Designing an antibody Fv against a cyanobacterial FeoA

This site on Fe2+ transport system protein A (FeoA) from Cyanobacteriota mixes hydrophobic side chains with acidic and basic ones across helices, strands and loops. A binder has to cover the greasy parts without stripping water from polar groups that it cannot pair. All structures and binding effects described here come from computation, and none has been measured at the bench.

Target sequence: MFNKRFSVCSSSLNLLKTGEQGVVTRFRSSDETITKKLTAMGMTPGMKITLEQRFPSYIVKSGNMRLAFDELIARSIFVRITDG

Starting Fv: VH: QVQLVESGGGVVRPGRSLRLSCAASGFTFSNHYMNWVRQAPGKGLEWVAYITTGGYRTYYRDSVKGRFTISRDDSKNTLYLQMNSLRTEDTAVYYCARDEFFSISGNPGAHAMDVWGLGTTVTVSS VL: DIVMTQSPLSLSVTPGEPASISCRSSQSLVNNAGDNYLDWYLQKPGHSPQLLIYLASNRYSGVPDRFSGSGSGTEYTLKISRVEAEDVGVYYCMQSRQRPLTFGQGTKLEIK

Modelled complex:
């Protein structure tokens, strides 16, 4: 059982290091407009992602797809980090 | 029509403060990073600071860090630059600029500044 | 900081003739995916800057197709295929690969 103080188990995407991989678990509930935009871009819970870049934008790769977004969006995506 | 209008410039003595404002209209202000860029008389462009969407992060050039504070009020569609401890080398035209980087588009996101205001002049002299 | 060096610093062009402006960075501006974080701006006399080219080679909306950008890594070029009188002003490159964002020193374009 994970304690809320252990954010590493389910961290927002902006906290990952370049090259880390994970599975999207959920979106931040207070960001309904952002959640709709993420869904329209094809981001869904259960997706495997790799963080490829943090600056000037966050770039994630999932299969052959790349998505780029700012830190506000990145902090709205929760990820369970996996072994890479 | 997308528009940015700066105000708050003036003539002040070294060590004083000024607050610049940039009023935005014609676009969803809260979706964009915003920049301040300055240009000293007869000189080139110099980036000063930017603020991310939601105001979550702010970044500054080293020469203004600790003296200048960039902020935004998304409810008023307004960007601010609080300039404290002004020096003669801060004399410039100050532009606000919209970052074309759009937070959710699949675009790789660059800090391309696609909309600029007309600028407001700050003169720091004794 | 990444230093951006433009060449030439000034040029005079006969209307209808081509122009070429180069920009060199002290560090690579390309990421692992091949994106080049280099933009070009024009500041016409008495005006604020306007975006011409982003990510090295993409024309911004409304920019005439006589403007083109190319390059990768540390060397970039802005070309104007046929210079017109309205192209007079100072051209700046800017990098956004690394904070702080930095501009080149500018290239003044004049009509002969």
């Amino acid at each position: 059982m994970f304690n809320k103080r252990f954010s590493v188990c389910s961290s927002s995407l902006n906290l990952l290091k370049t090259g880390e991989q994970g599975v999207v678990t959920r979106f931040r509930s207070s960001d309904e407009t952002i959640t709709k935009k993420l869904t329209a871009m094809g981001m869904t819970p259960g997706m495997k992602i790799t963080l490829e870049q943090r600056f000037p934008s966050y770039i994630v790769k999932s299969g052959n797809m790349r998505l780029a977004f700012d830190e506000l969006i990145a902090r709205s995506i929760f990820v369970r980090i996996t072994d890479g | 029509q997308v528009q940015l209008v700066e105000s708050g410039g003036g003539v002040v003595r070294p060590g004083r403060s000024l607050r610049l404002s940039c009023a935005a209209s014609g676009f969803t202000f809260s979706n964009h990073y915003m920049n301040w860029v300055r240009q000293a008389p007869g000189k080139g462009l110099e980036w000063v600071a930017y603020i991310t969407t939601g105001g979550y992060r702010t970044y500054y050039r080293d020469s203004v860090k600790g003296r200048f504070t960039i902020s935004r009020d998304d409810s008023k569609n307004t960007l601010y630059l609080q300039m404290n401890s002004l020096r003669t080398e801060d004399t410039a035209v100050y532009y606000c600029a919209r970052d074309e980087f759009f937070s959710i588009s699949g675009n790789p996101g660059a800090h391309a500044m696609d909309v600029w205001g007309l600028g407001t002049t700050v003169t720091v002299s004794s | 900081d990444i230093v951006m060096t433009q060449s030439p610093l000034s040029l005079s062009v006969t209307p209808g003739e081509p122009a070429s402006i180069s920009c060199r960075s002290s560090q690579s501006l390309v990421n692992n995916a091949g994106d080049n974080y280099l933009d070009w701006y024009l500041q016409k006399p008495g005006h604020s800057p306007q975006l011409l080219i982003y990510l090295a080679s993409n024309r911004y909306s409304g920019v005439p197709d006589r403007f083109s950008g190319s390059g990768s890594g540390t060397e970039y070029t802005l070309k104007i295929s046929r210079v017109e009188a309205e192209d007079v002003g100072v051209y700046y490159c800017m990098q956004s690969r690394q904070r702080p964002l930095t501009f080149g020193q500018g290239t003044k374009l004049e009509i002969k």

Numbering runs sequentially along each chain. Antibody residues are marked heavy or light, and all others belong to the target.

1. Heavy G109S changes a CDR-H3 glycine that grazes target Pro56, Ser57 and Ala68. Predicted affinity holds steady, and the glycine stays. The serine finds no lasting partner, so its hydroxyl seems to add nothing.

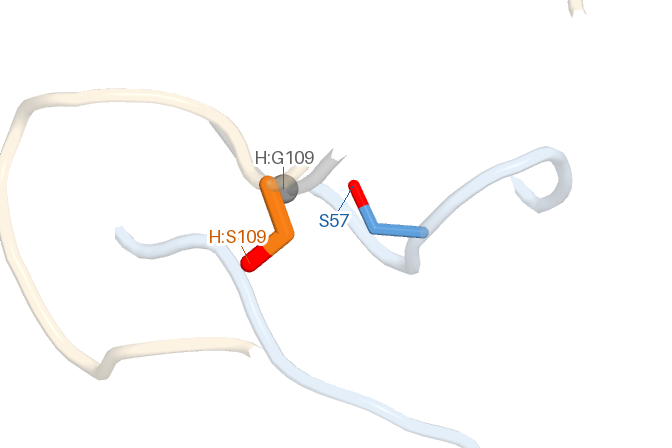
Heavy G109S near target Ser57, with the old residue in gray, the new in orange and the target in blue. Throughout, dashed lines are the polar contacts of just the one model drawn; the text follows the consensus of the predictions, so the two can differ.

2. Light Y37N replaces a CDR-L1 tyrosine that hydrogen-bonds to target Gln53 and rests against Pro56. The change is expected to hurt badly and is dropped. The variant cannot be placed reliably on the target, but asparagine is probably too short to supply both the bond and the packing.

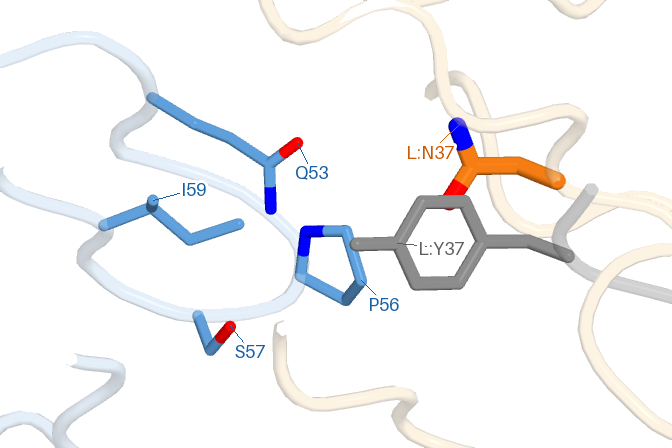
Light Y37N with target Gln53, Pro56, Ser57 and Ile59.

3. Heavy F101H alters a CDR-H3 ring lying against target Ser57, Phe69 and Asp70. Predicted affinity is about the same, and phenylalanine stays. Histidine keeps no stable contact, but heavy Ile104 now meets target Ile73 and light Tyr37 leans on Gln53, which may compensate.

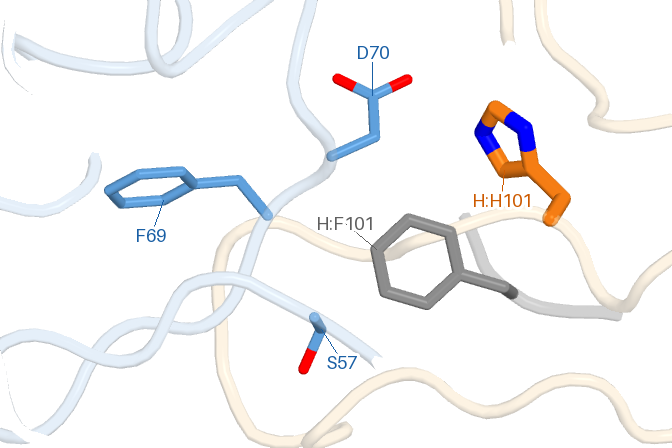
Heavy F101H with target Ser57, Phe69 and Asp70.

4. Heavy G106P puts proline in place of a CDR-H3 glycine that only brushes target Ala68. Predicted affinity increases, making this the best design so far. The proline sits against target Met41, while heavy Phe102 gains contact with Ser57 and Asp70, and heavy Ile104 with Leu67. The ring probably adds hydrophobic surface and also stiffens the loop in a useful shape.

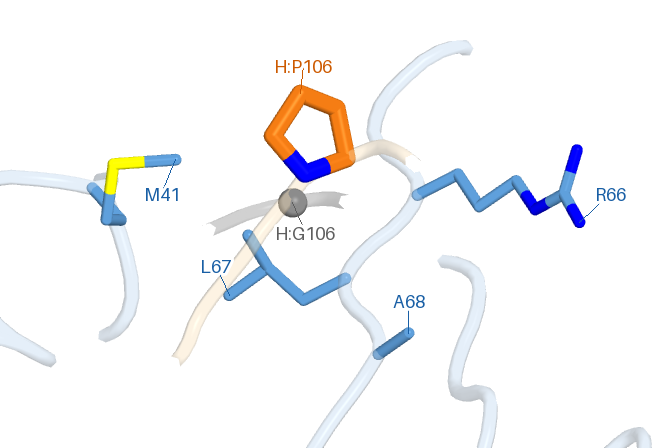
Heavy G106P with target Met41, Arg66, Leu67 and Ala68.

5. Light Q98K changes a CDR-L3 glutamine at the fringe of target Phe55. It is expected to make little difference and is not kept. Lysine remains just as peripheral, and a new hydrogen bond from the heavy Gly109 backbone to target Ser57 brings no evident benefit.

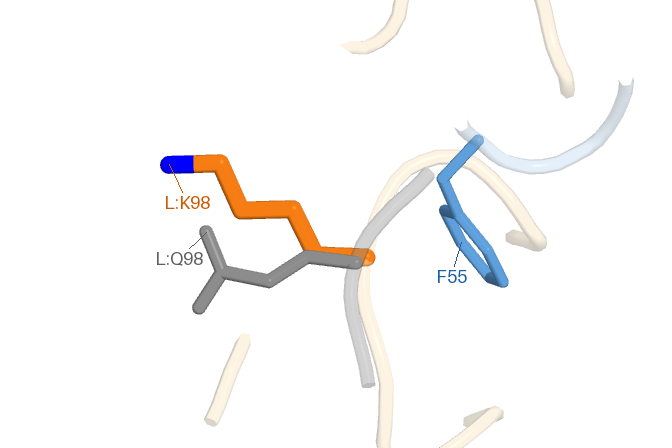
Light Q98K beside target Phe55.

6. Heavy I104T replaces a CDR-H3 isoleucine nestled among target Lys37, Leu38, Met41, Leu67 and Ile73. Predicted affinity decreases, so isoleucine stays. Threonine only skims Met41 and Ala68, heavy Pro106 leaves Met41, and light Asp35 loses a salt bridge to target Arg66. A smaller, polar side chain apparently cannot anchor the loop in this greasy patch.

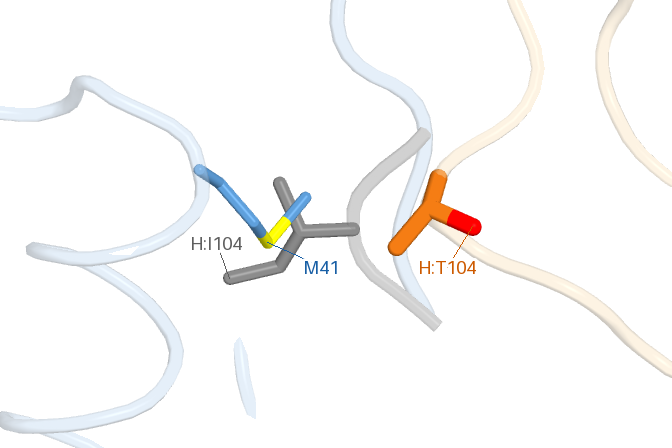
Heavy I104T near target Met41, with the old binder laid onto the new pose.

7. Heavy G109S returns, now alongside heavy Pro106, where the glycine lightly touches target Ser57. Predicted affinity is essentially unchanged, and the variant is set aside. Serine again makes no persistent contact.

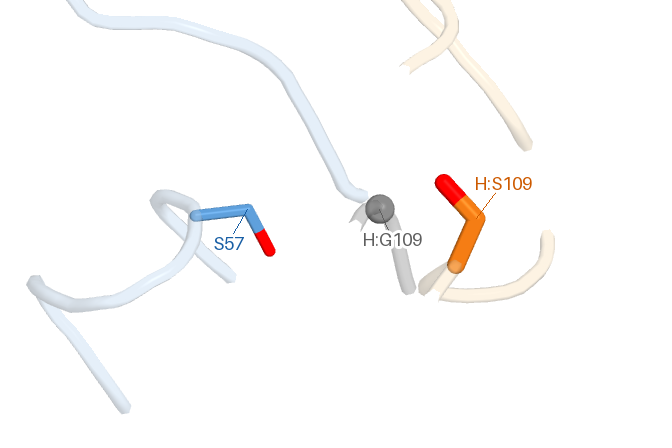
Heavy G109S beside target Ser57.

8. Heavy G109N/light S96L changes two residues in marginal contact, the glycine with target Ser57 and the CDR-L3 serine with Phe55 and Pro56. The pair is expected to help, and both changes enter the best design so far. Heavy Asn109 hydrogen-bonds to Ser57 and lies against Ala68, while light Leu96 stays marginal. Heavy Phe101 gains packing with target Ser57, Ala68 and Phe69, although heavy Phe102 leaves Ser57 and Asp70 and light Arg97 loses its bond to the Phe55 backbone. A better-seated CDR-H3 is a plausible reason, but neither change can be credited alone.

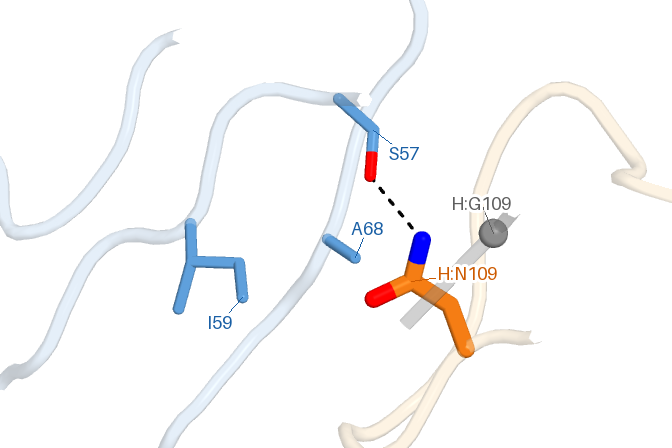
Heavy G109N with target Ser57, Ile59 and Ala68.

9. Heavy N109P exchanges that asparagine, with its bond to target Ser57 and contact with Ala68, for proline. Predicted affinity hardly moves, and asparagine stays. Proline fits against target Ile59 and Ala68, suggesting that packing can substitute for the hydrogen bond here.

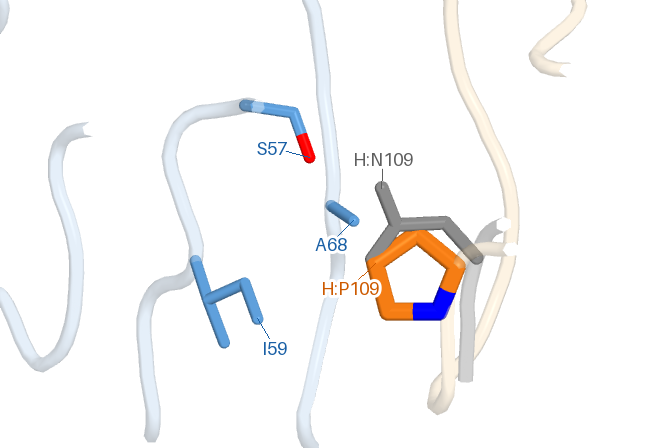
Heavy N109P with target Ser57, Ile59 and Ala68.

10. Heavy F101D puts a carboxylate where the ring covers target Ser57, Ala68, Phe69 and Asp70. This is expected to hurt and is discarded. Aspartate holds no steady contact, heavy Ser103 loses its backbone bond to Asp70, and heavy His111 lets go of Ser57. New contacts from heavy Phe102 to Asp70 and light Leu101 to Phe55 do not make up for it. Since histidine was tolerated in the starting design, the trouble may be losing a ring altogether or placing negative charge near Asp70.

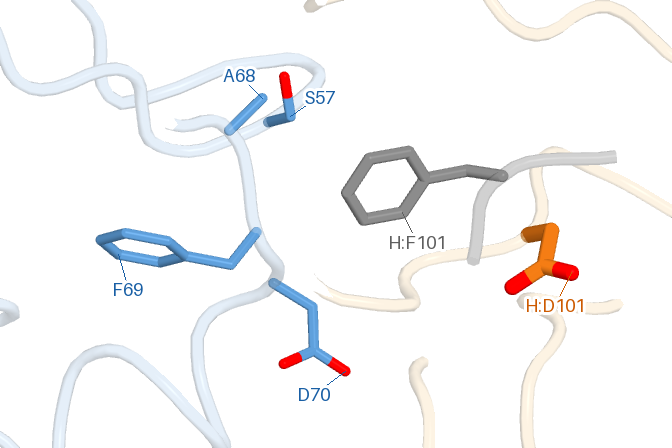
Heavy F101D with target Ser57, Ala68, Phe69 and Asp70.

11. Heavy Y56R/light N32S replaces a CDR-H2 tyrosine that lies on target Leu72 and Arg75, hydrogen-bonding to the latter, and a CDR-L1 asparagine that grazes Glu52. Predicted affinity decreases, and neither change is kept. The new arginine still touches Arg75 but brings two positive charges together, while the serine stays at the edge of Glu52. Repulsion is a likely cause, though the variant does not isolate it.

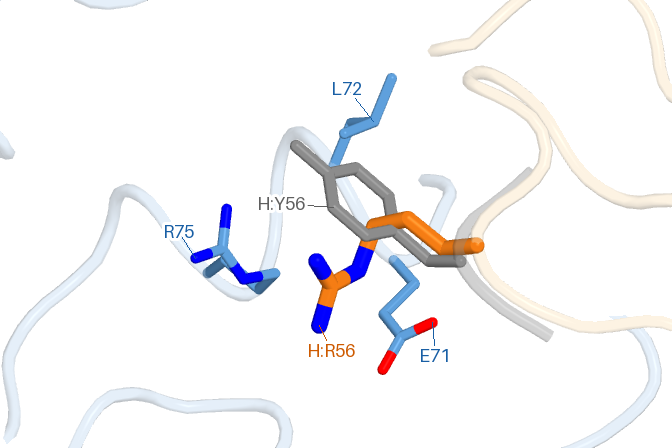
Heavy Y56R with target Glu71, Leu72 and Arg75.

12. In heavy H111V/light Q98M, the original CDR-H3 histidine contacts target Pro56 and Ser57 and hydrogen-bonds to the serine, while the glutamine just reaches Phe55. Together the changes are expected to hurt, so both are dropped. Valine retains only Pro56, and methionine remains peripheral. Losing Ser57 may explain the result, but the methionine could contribute.

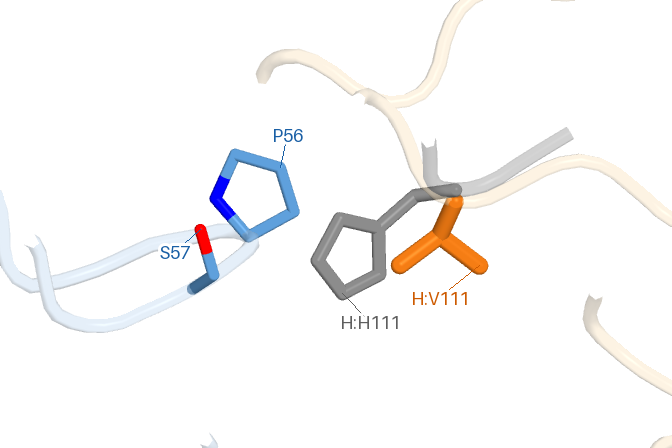
Heavy H111V with target Pro56 and Ser57.

13. Light R99M changes a CDR-L3 arginine that rests on target Phe55. Predicted affinity increases, and this becomes the best design so far. Methionine keeps that contact, while heavy Tyr33 gains hydrogen bonds to the backbones of target Pro56 and Glu71 and packs against Glu71. A flexible, uncharged side chain probably suits the phenyl ring and lets neighboring loops settle.

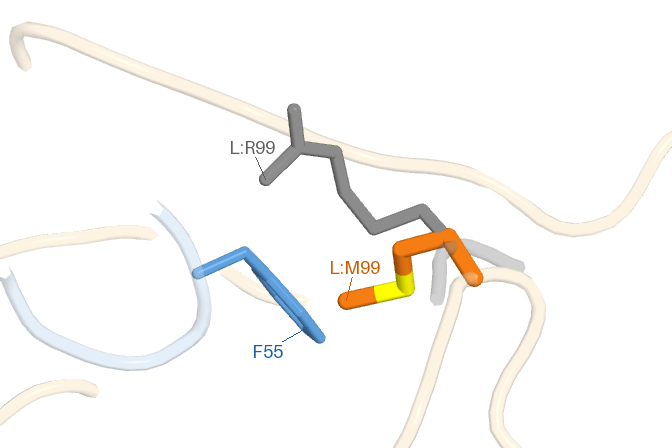
Light R99M beside target Phe55.

14. Heavy F101I/light D35N alters the ring over target Ser57, Ala68, Phe69 and Asp70, along with a CDR-L1 aspartate that brushes Ile59. Predicted affinity decreases sharply, and the pair is rejected. Isoleucine scarcely reaches Asp70, and asparagine has no stable partner. Heavy Tyr33 also loses its bond to Pro56, and heavy Pro106 leaves Met41. A branched side chain may fit poorly where a flat ring lay, although removing the light-chain charge could matter too.

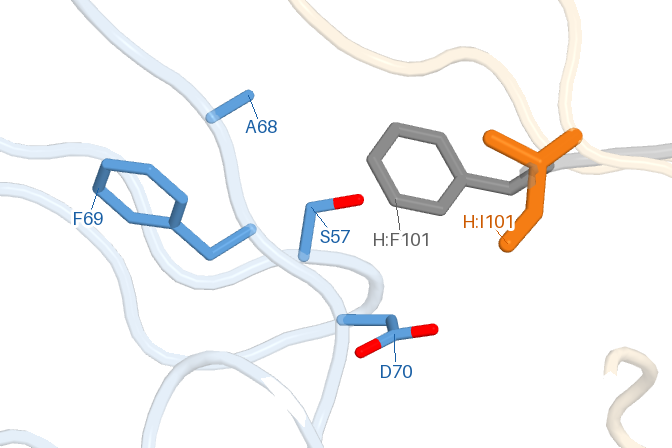
Heavy F101I with target Ser57, Ala68, Phe69 and Asp70.

15. Heavy Y50V/light A33Q replaces a CDR-H2 tyrosine against target Phe55 and a CDR-L1 alanine against Arg66. The combination is expected to hurt greatly and is not adopted. Glutamine hydrogen-bonds to target Glu52 and contacts Ile59 and Arg66, but valine loses Phe55. Heavy Ser103 gives up its backbone bond to Asp70 and its contact with Ile73, and heavy Ile104 leaves Lys37. Either uncovering Phe55 or accommodating the longer glutamine could have shifted the interface.

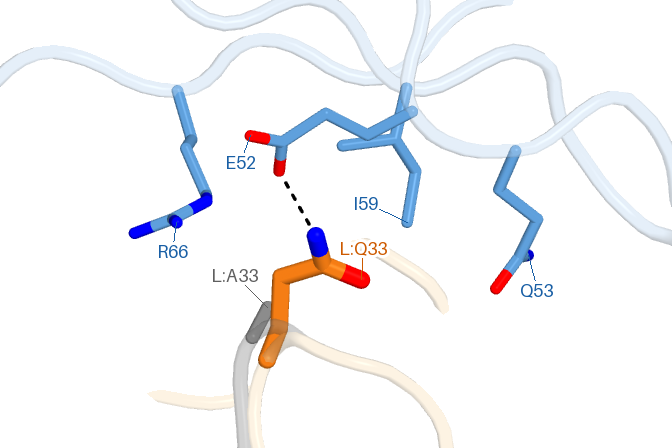
Light A33Q with target Glu52, Gln53, Ile59 and Arg66.

The best design overall carries heavy G106P/G109N and light S96L/R99M. Its predicted affinity is far above that of the start, and its interface is modelled with confidence.

Final Fv: VH: QVQLVESGGGVVRPGRSLRLSCAASGFTFSNHYMNWVRQAPGKGLEWVAYITTGGYRTYYRDSVKGRFTISRDDSKNTLYLQMNSLRTEDTAVYYCARDEFFSISPNPNAHAMDVWGLGTTVTVSS VL: DIVMTQSPLSLSVTPGEPASISCRSSQSLVNNAGDNYLDWYLQKPGHSPQLLIYLASNRYSGVPDRFSGSGSGTEYTLKISRVEAEDVGVYYCMQLRQMPLTFGQGTKLEIK

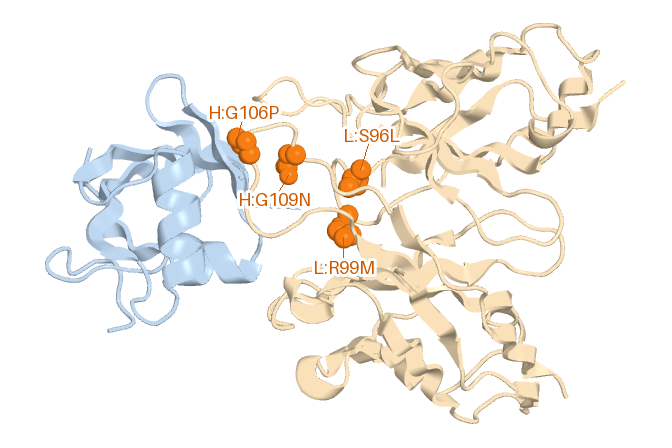
The final complex, with the target in pale blue, the binder in pale orange and side chains that differ from the start as orange spheres.

The predictions favor a binder that covers two hydrophobic areas. The patch around target Met41 takes a bulky nonpolar side chain at heavy 104, supported by proline at heavy 106. Target Phe55 is surrounded by heavy Tyr50 and Tyr59 and light Met99 and Leu101, with methionine preferred to arginine at light 99. Around target Pro56 and Ser57, the models favor rings: tyrosine at light 37, which also bonds to Gln53, phenylalanine or perhaps histidine at heavy 101, and probably histidine at heavy 111. Asparagine and proline do about equally well at heavy 109, though the gain over glycine is seen only together with light Leu96.

Polar contacts complete the modelled interface. Heavy Tyr33 bonds to the target backbone, heavy Thr53 to Asp70, and heavy Arg57 forms a salt bridge with Glu71, while the backbones of heavy Ser103 and Ser105 pair with those of target Asp70 and Ala68. The predictions argue against small polar replacements at light 37 or heavy 104, an acid at heavy 101 and, less certainly, a positive charge facing target Arg75 or branched aliphatic side chains in place of the interface rings.